# Sequence variants of a minibinder against a DUF695 protein

The target was a DUF695 domain-containing protein from Pseudomonadota.

Target sequence: MNPNSTSARSWGTVVTHSDEMAIIYRYVDTFHDDWDLSSQPDRIIIAWRYEDETGMPSPNEREHMEELEVALAPVVEEEGFATLALVSTGENLREWIYYTQSGEEFFNRLNTALAPRPKFPIEIRSAADPAWSTYAGFMAALPQG

Starting binder sequence: KVTVVIYKNKEKTEEEAEALAQVSKGSKANVEAEDVEVYEDEEFEEIAKEIVRDARYGLNSLQ

Computed backbone of the complex, before any changes:
């Protein structure tokens, strides 16, 4: 085991502009060696709905979203339990898409990590997706020059 | 029409991505070309929303 050569993820950013609205997608562009997608067959979607005339979160809302991310990421991502694959923000909705070893345990860890904090306005969904089809479909749809 | 802007060669922080989105929204013709690809691709938006952002589903499925 070598932590300095382990599975660092490289991220990409895509923005779509339709009429007066934008959606920002941050997604893992490259997974490094030894990433075994089959070890994380459950897809978790965390959804945060907000209100803003621009469709984007205000600075204060974004700070609260960061508080959620900071509290959750170390607890769910340690030792390869879950992987954050995609985050989308826009049209008054931010969604985090995780793949995890177990949706049930993901929920337990999330509840534990967030219990001492003020409530975040999130809804959580779990579904089996062993092929990572949501992530793979997004990657396949990306425009190519 | 739908404009798709891909930021190549650099990972963006959330703040940077939001700032870039506001500039692009207001002046698409003025999007800086450095590390940026621009496409007109309505199909991508439709697919990405359907696959990733289907807000119509009920989100109480942790069972």
């Amino acid at each position: 085991m070598n932590p300095n050569s382990t599975s660092a993820r490289s991220w990409g950013t895509v923005v779509t502009h339709s009429d007066e609205m934008a959606i920002i997608y941050r997604y893992v562009d490259t997974f490094h060696d030894d990433w075994d997608l089959s070890s994380q067959p459950d897809r978790i979607i965390i959804a945060w709905r907000y209100e803003d005339e621009t469709g984007m979160p205000s600075p204060n809302e974004r700070e609260h979203m960061e508080e959620l991310e900071v509290a959750l990421a170390p607890v769910v991502e340690e030792e390869g339990f879950a992987t954050l694959a995609l985050v989308s923000t826009g049209e008054n909705l931010r969604e985090w898409i995780y793949y995890t070893q177990s949706g049930e345990e993901f929920f337990n860890r999330l509840n534990t990590a967030l219990a001492p904090r003020p409530k975040f306005p999130i809804e959580i969904r779990s579904a089996a997706d062993p092929a990572w089809s949501t992530y793979a479909g997004f990657m396949a749809a990306l425009p190519q020059g | 029409k739908v404009t798709v802007v891909i930021y190549k060669n650099k990972e963006k922080t959330e703040e940077e991505a939001e700032a870039l989105a506001q500039v692009s929204k207001g002046s698409k013709a003025n999007v800086e070309a450095e590390d940026v690809e621009v496409y007109e691709d309505e199909e991508f938006e439709e697919i990405a929303k359907e696959i990733v952002r289907d807000a119509r589903y009920g989100l109480n499925s942790l069972q």

All structures and binding outcomes described here were computed, and none was measured in an experiment.

## Trial 1: E15I

The mutation E15I greatly improved predicted binding over the starting design. In the binder's first helix, Glu15 had formed a salt bridge with target Arg62, whereas Ile15 lay against target Thr13 in a shifted pose. Binder Glu16 now paired with target Arg26 and Arg94, while binder Glu14 gave up its bridge to the latter. The benefit may have come from this rearrangement as much as from the new hydrophobic contact. E15I was carried forward.

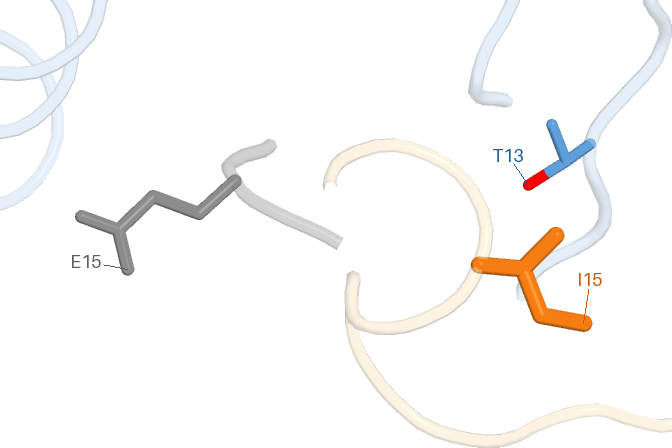
E15I beside target Thr13, with the old binder laid onto the new pose, the old side chain in gray, the new one in orange and the target residue in blue. These views use one predicted model apiece and draw its polar contacts as dashes; the text follows the consensus of the predictions, so the two can differ.

## Trial 2: N9S/S27E/K28R

Adding N9S/S27E/K28R gave a better predicted binder. In the binder's first strand, Asn9 had only grazed target Trp11, but Ser9 made a backbone hydrogen bond with it, extending the pairing between binder and target strands. Binder loop position 27 still had no lasting contact, and Arg28 rested on target His17 as lysine had. Binder Lys8 also reached target Asp29, and binder Lys12 paired with target Glu69, though near the like charge of target Arg26. Longer strand pairing was a plausible cause, but no mutation was tested alone. All three were kept.

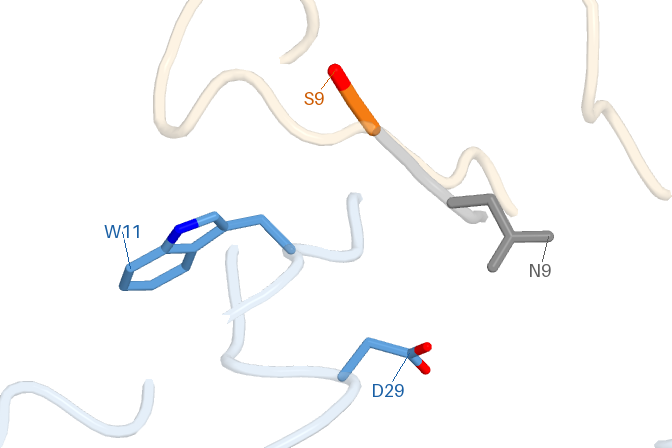
N9S with target Trp11 and Asp29.

## Trial 3: A21I/R28Y/I51M

A21I/R28Y/I51M was predicted to be very harmful. Binder Ile21 reached target Met56, where alanine had only brushed target Arg62, but binder Tyr28 lost the contact with target His17. In the binder's second helix, Met51 touched target Gly137 but no longer Thr134. The pose moved, and binder Tyr7 and Lys8 lost their packing on target Thr13 and Asp29. The new side chains may have fitted the earlier pose poorly, and none was retained.

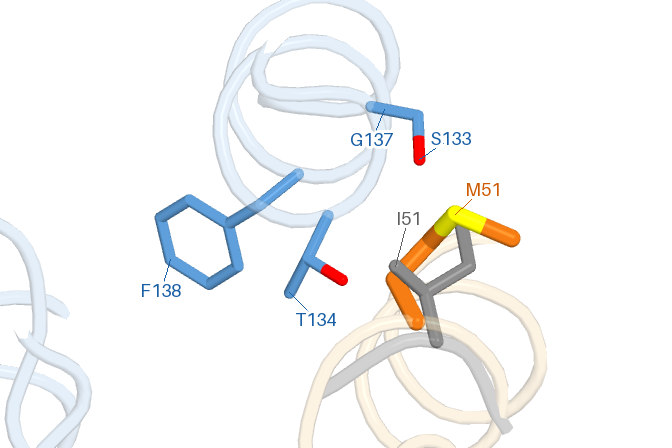
I51M with target Ser133, Thr134, Gly137 and Phe138.

## Trial 4: V5T/T13G/V52L

Predicted binding was sharply reduced by V5T/T13G/V52L. Previously, binder Val5 had paired with the backbone of target Val15, binder Thr13 had touched target Arg26, and binder Val52 had sat against target Ser88. The variant could not be placed reliably, so its contacts were unknown. A more polar strand, a looser loop or crowding by leucine could each have contributed. The trial 2 design remained the best design so far.

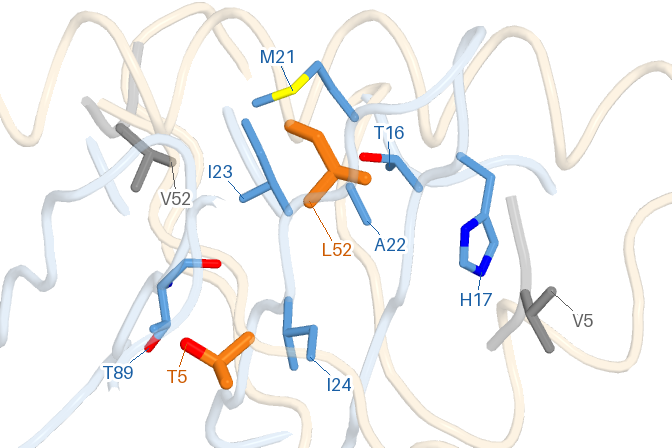
V52L and V5T laid onto the earlier design's pose, near target Thr16, His17, Ile23, Ile24 and Thr89.

## Trial 5: E16Q

E16Q alone made a much poorer predicted binder. Binder Glu16 had formed salt bridges from the first helix to target Arg26 and Arg94, while Gln16 held no consistent contact. The pose shifted, separating binder Lys8 from target Asp29 and breaking the backbone bond between binder Ser9 and target Trp11. Glutamine is about the size of glutamate but neutral, which suggested that negative charge helped anchor the helix here. Glu16 stayed.

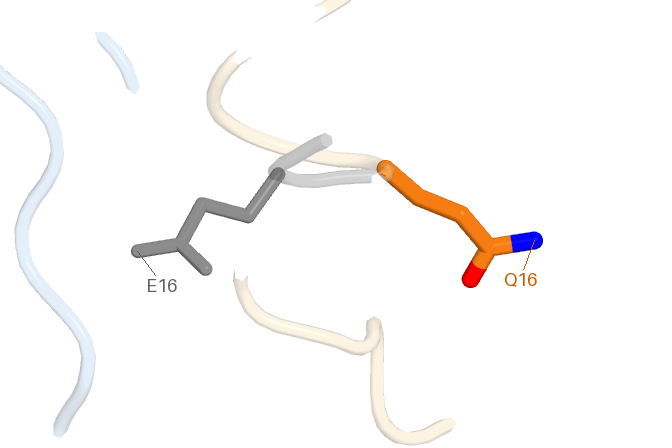
E16Q with the old binder laid onto the new pose and no target residue near enough to draw.

## Trial 6: Y39P

Y39P was predicted to be strongly harmful. From the binder's second strand, Tyr39 had lain along target Pro143, Gln144 and Gly145 and hydrogen-bonded to that glycine's backbone. No trustworthy pose emerged with proline. It lacks both the aromatic ring and a backbone NH, so it could have removed the contact with the target's tail and disturbed the binder's own strand. The mutation was dropped.

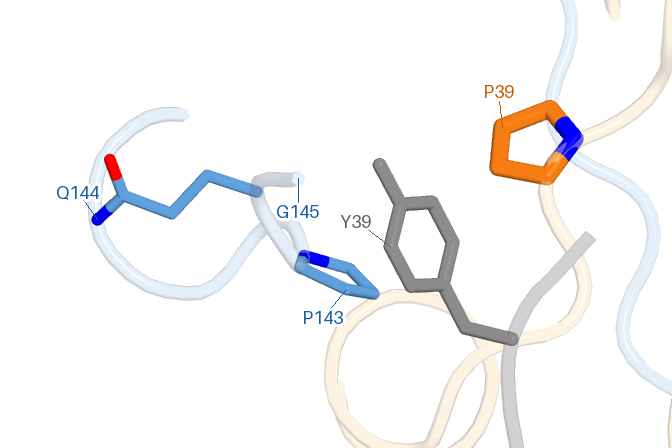
Y39P laid onto the earlier design's pose, beside target Pro143, Gln144 and Gly145.

## Trial 7: K12R/R28K/D54E

With K12R/R28K/D54E, predicted binding was essentially unchanged. Binder Arg12 kept the loop lysine's contacts, added target Asn2 and formed a salt bridge with target Glu77. Binder Lys28 stayed on target His17. In the second helix, binder Glu54 engaged target Arg43, Ile45 and Glu95, where aspartate had found no regular partner. These additions brought no clear benefit, perhaps because exposed charge pairs barely repay the cost of shedding water and ordering long side chains. The variant was not adopted.

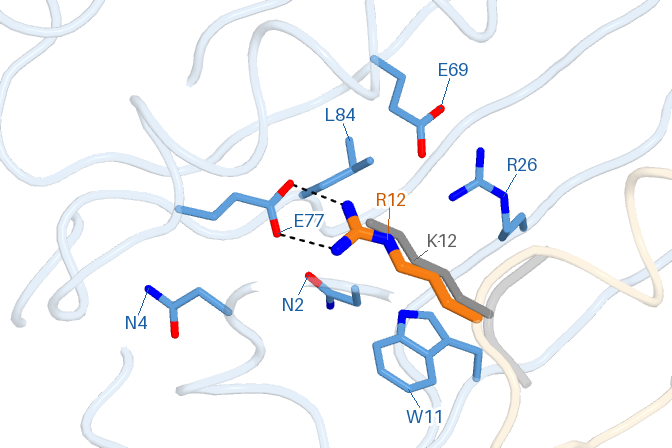
K12R with target Asn2, Trp11, Arg26, Glu69 and Glu77.

## Trial 8: Y7H/S9T/F44L

The Y7H/S9T/F44L variant was a far poorer predicted binder. Binder Tyr7 and Ser9 had paired with the backbone of target Thr13 and Trp11. Binder Phe44, in the second helix, had occupied a largely hydrophobic site formed by target Val14, Thr16, Phe138, Ala141, Leu142 and Pro143. Leucine may have underfilled it, but without a dependable pose or single mutants, the strand changes could not be excluded. All three were discarded.

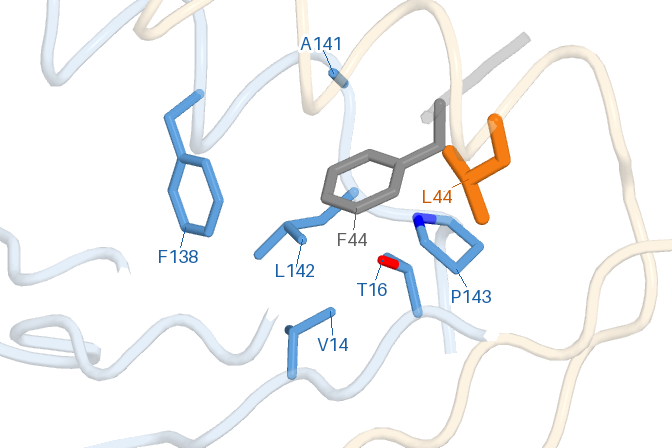
F44L among target Val14, Thr16, Phe138, Ala141, Leu142 and Pro143.

## Trial 9: E16Q/V23L/I51V

E16Q/V23L/I51V greatly reduced predicted binding. Binder Gln16 touched target Ile24 and Arg26 but could not replace the salt bridges. Further along that helix, Leu23 kept target Met56 and exchanged target Ala22 for Val15 and Ile24. The shorter binder Val51 hardly reached target Thr134 and Gly137, and binder Lys8 and Ser9 again lost their partners. E16Q had been very damaging alone in trial 5, so this result said little about the other two mutations. None was kept.

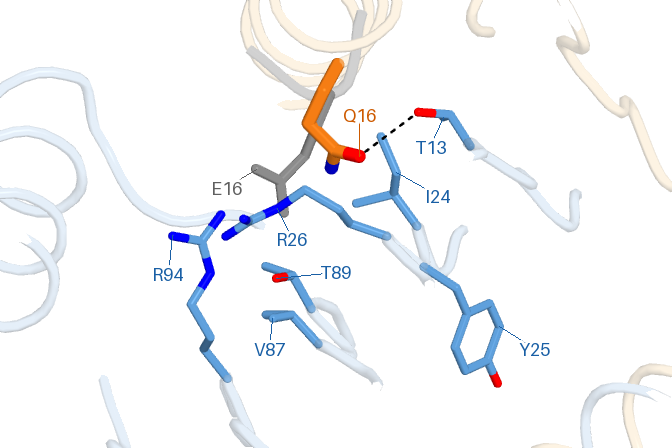
E16Q with target Ile24, Arg26 and Arg94 among the surrounding residues.

## Trial 10: A29H

Predicted binding was much reduced with A29H. In a binder loop, Ala29 had nestled against target Val15 while its backbone hydrogen-bonded to target His17. Histidine maintained neither interaction. A small side chain probably let the loop approach closely enough for its backbone to bond, and alanine was retained.

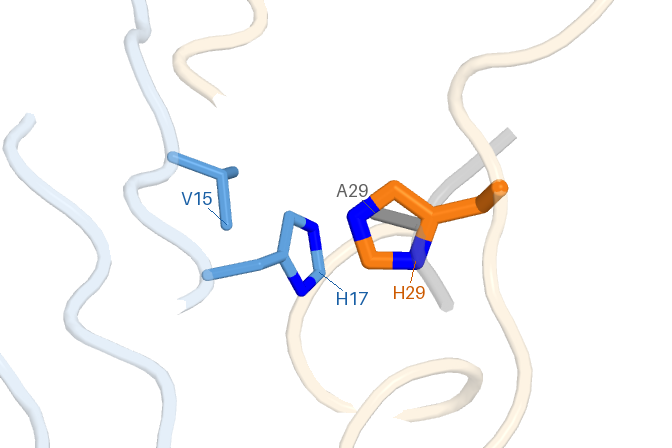
A29H with target Val15 and His17.

## Trial 11: V23M

V23M was predicted to be highly harmful. Binder Val23 had touched target Ala22 and Met56, whereas Met23 found no stable contact in an altered pose. Binder Glu14 and Glu18 paired with target Arg26 and Arg62, as in the starting design, while binder Lys8 and Ser9 lost their hold on target Asp29 and Trp11. The longer, flexible methionine apparently could not stand in for compact valine, and it was rejected.

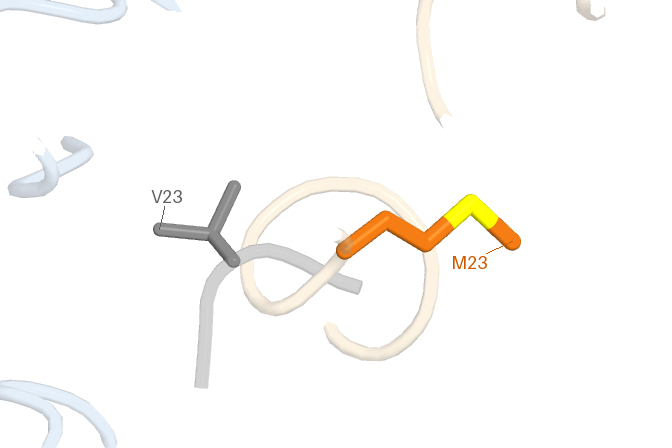
V23M with the old binder laid onto the new pose, where no target residue is close enough to show.

## Trial 12: V4I/K8Y/E16D

V4I/K8Y/E16D produced a much poorer predicted binder. Binder Val4 had contacted target Thr16 and Pro143, binder Lys8 had paired with target Asp29, and binder Glu16 with target Arg26 and Arg94. The variant's placement was too uncertain to read new contacts. Tyrosine removed a positive charge, aspartate shortened the reach of a negative one, and isoleucine added bulk, any of which might have mattered. The best design so far did not change.

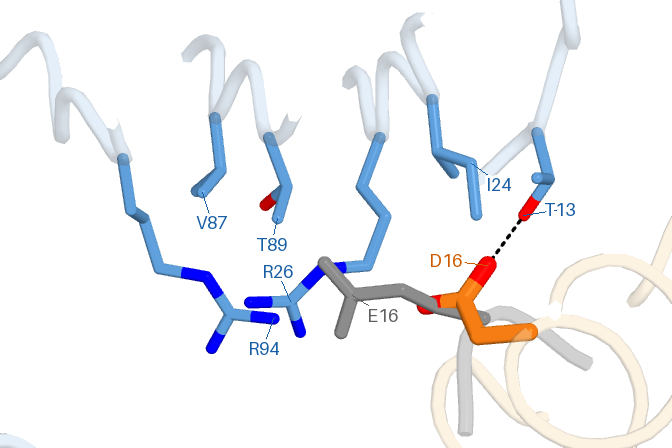
E16D with nearby target residues including Arg26 and Arg94.

## Trial 13: Y39E

Y39E reduced predicted binding by a large margin. Binder Glu39 still touched target Pro143 but lost the tyrosine's contacts with target Gln144 and Gly145, including the hydrogen bond. Polar interactions made by binder Lys8, Ser9 and Lys12 also disappeared. Together with Y39P, this suggested that the tyrosine side chain itself mattered, since glutamate left the backbone NH available and still fared badly. Tyr39 was preserved.

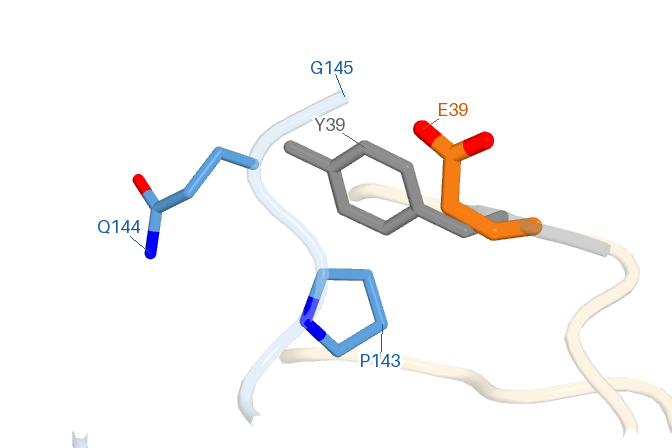
Y39E beside target Pro143, Gln144 and Gly145.

## Trial 14: T3L

The T3L variant was a far poorer predicted binder. In the first strand, binder Leu3 kept the backbone hydrogen bond that threonine had made with target His17. At the strand's other end, however, binder Lys8 and Ser9 lost target Asp29 and Trp11, and in the second helix binder Glu45 approached the like-charged target Glu91. The local contacts did not explain these distant changes. Thr3 remained in place.

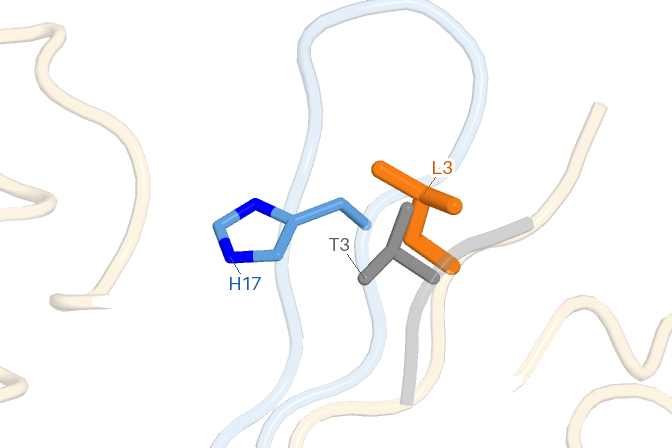
T3L beside target His17.

## Trial 15: A17R/A21E/L62H

A17R/A21E/L62H was predicted to be helpful. In the binder's first helix, alanines with little or no contact gave way to Arg17, which formed a salt bridge with target Glu66, and Glu21, which formed one with target Arg62. Binder loop position 62 had no persistent partner before or after. Binder Phe44 and Lys49 also gained target Tyr25 and Glu20, as they had without benefit in trial 7. Matching the charges on the target helix was therefore the likelier explanation, though the mutations were not separated. This became the best design so far.

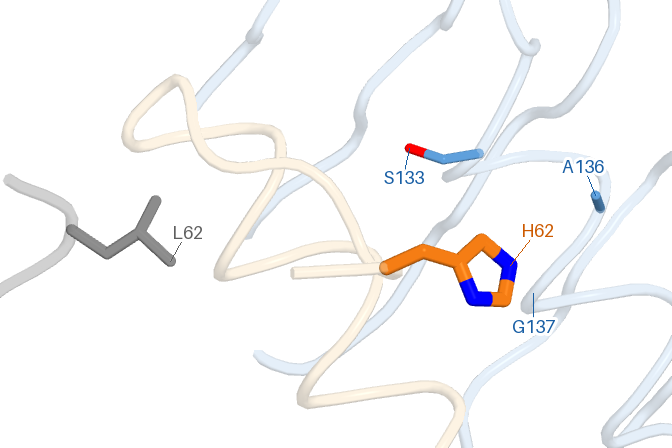
L62H with the old binder laid onto the new pose, near target Ser133, Ala136 and Gly137.

## Trial 16: L20H/R28Y/D41W

Predicted binding was greatly reduced by L20H/R28Y/D41W. Each new residue kept its predecessor's neighbors: binder His20 met target Ile24, Pro57, Arg62 and Thr89, binder Tyr28 met target His17, and binder Trp41 met target Pro143. However, binder Glu21 and Ser24 lost their polar bonds to target Arg62, and binder Ser61 lost its packing on target Ser133. Polar histidine may have suited leucine's partly hydrophobic site poorly, although its effect was not isolated. The variant was set aside.

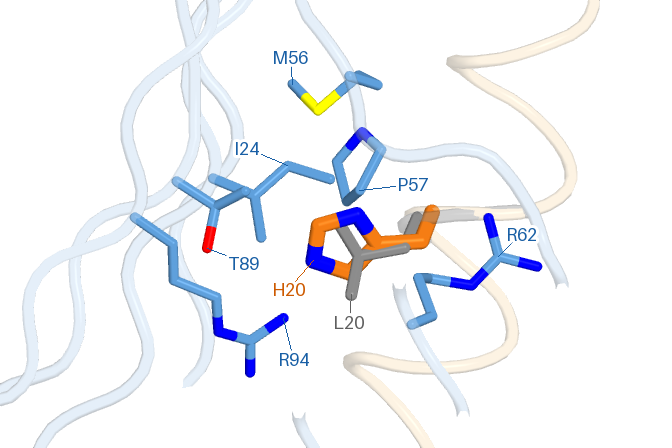
L20H among target Ile24, Met56, Pro57, Arg62, Thr89 and Arg94.

## The best design and what the predictions favor

The best design overall came from trial 15 and carried N9S/E15I/A17R/A21E/S27E/K28R/L62H. It was a far better predicted binder than the start, with a confidently modelled interface.

Final binder sequence: KVTVVIYKSKEKTEIEREALEQVSKGERANVEAEDVEVYEDEEFEEIAKEIVRDARYGLNSHQ

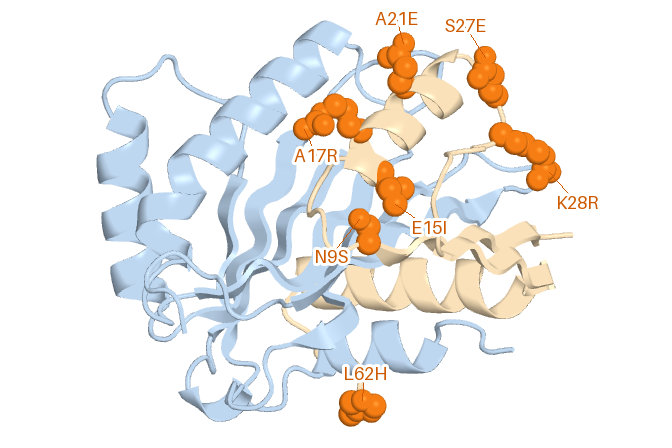
The whole final complex, with the target in pale blue, the binder in pale orange and side chains that differ from the start as orange spheres.

The predictions favor a binder strand whose positions 3, 5, 7 and 9 pair with the backbone of target His17, Val15, Thr13 and Trp11, with threonine at position 3 and binder Lys8 beside target Asp29. Many poorer variants lost the contacts at binder positions 8 and 9.

Along the first helix, they favor nonpolar residues at binder positions 15, 20 and 23, flanked by complementary charges. The clearest evidence supports Ile15, a compact Val23, and Glu16 facing target Arg26 and Arg94. Binder Arg17 and Glu21, opposite target Glu66 and Arg62, have support only as part of a combined change.

Elsewhere, they favor a small residue at binder position 29 and tyrosine at 39 against the target's tail. Binder Phe44 in its hydrophobic site and Ile51 against the target helix also appear worth keeping, though neither was varied alone. The predictions argue against neutralizing binder Glu16, putting methionine at 23, enlarging Ala29 or replacing Tyr39, and against assuming that extra salt bridges will always help.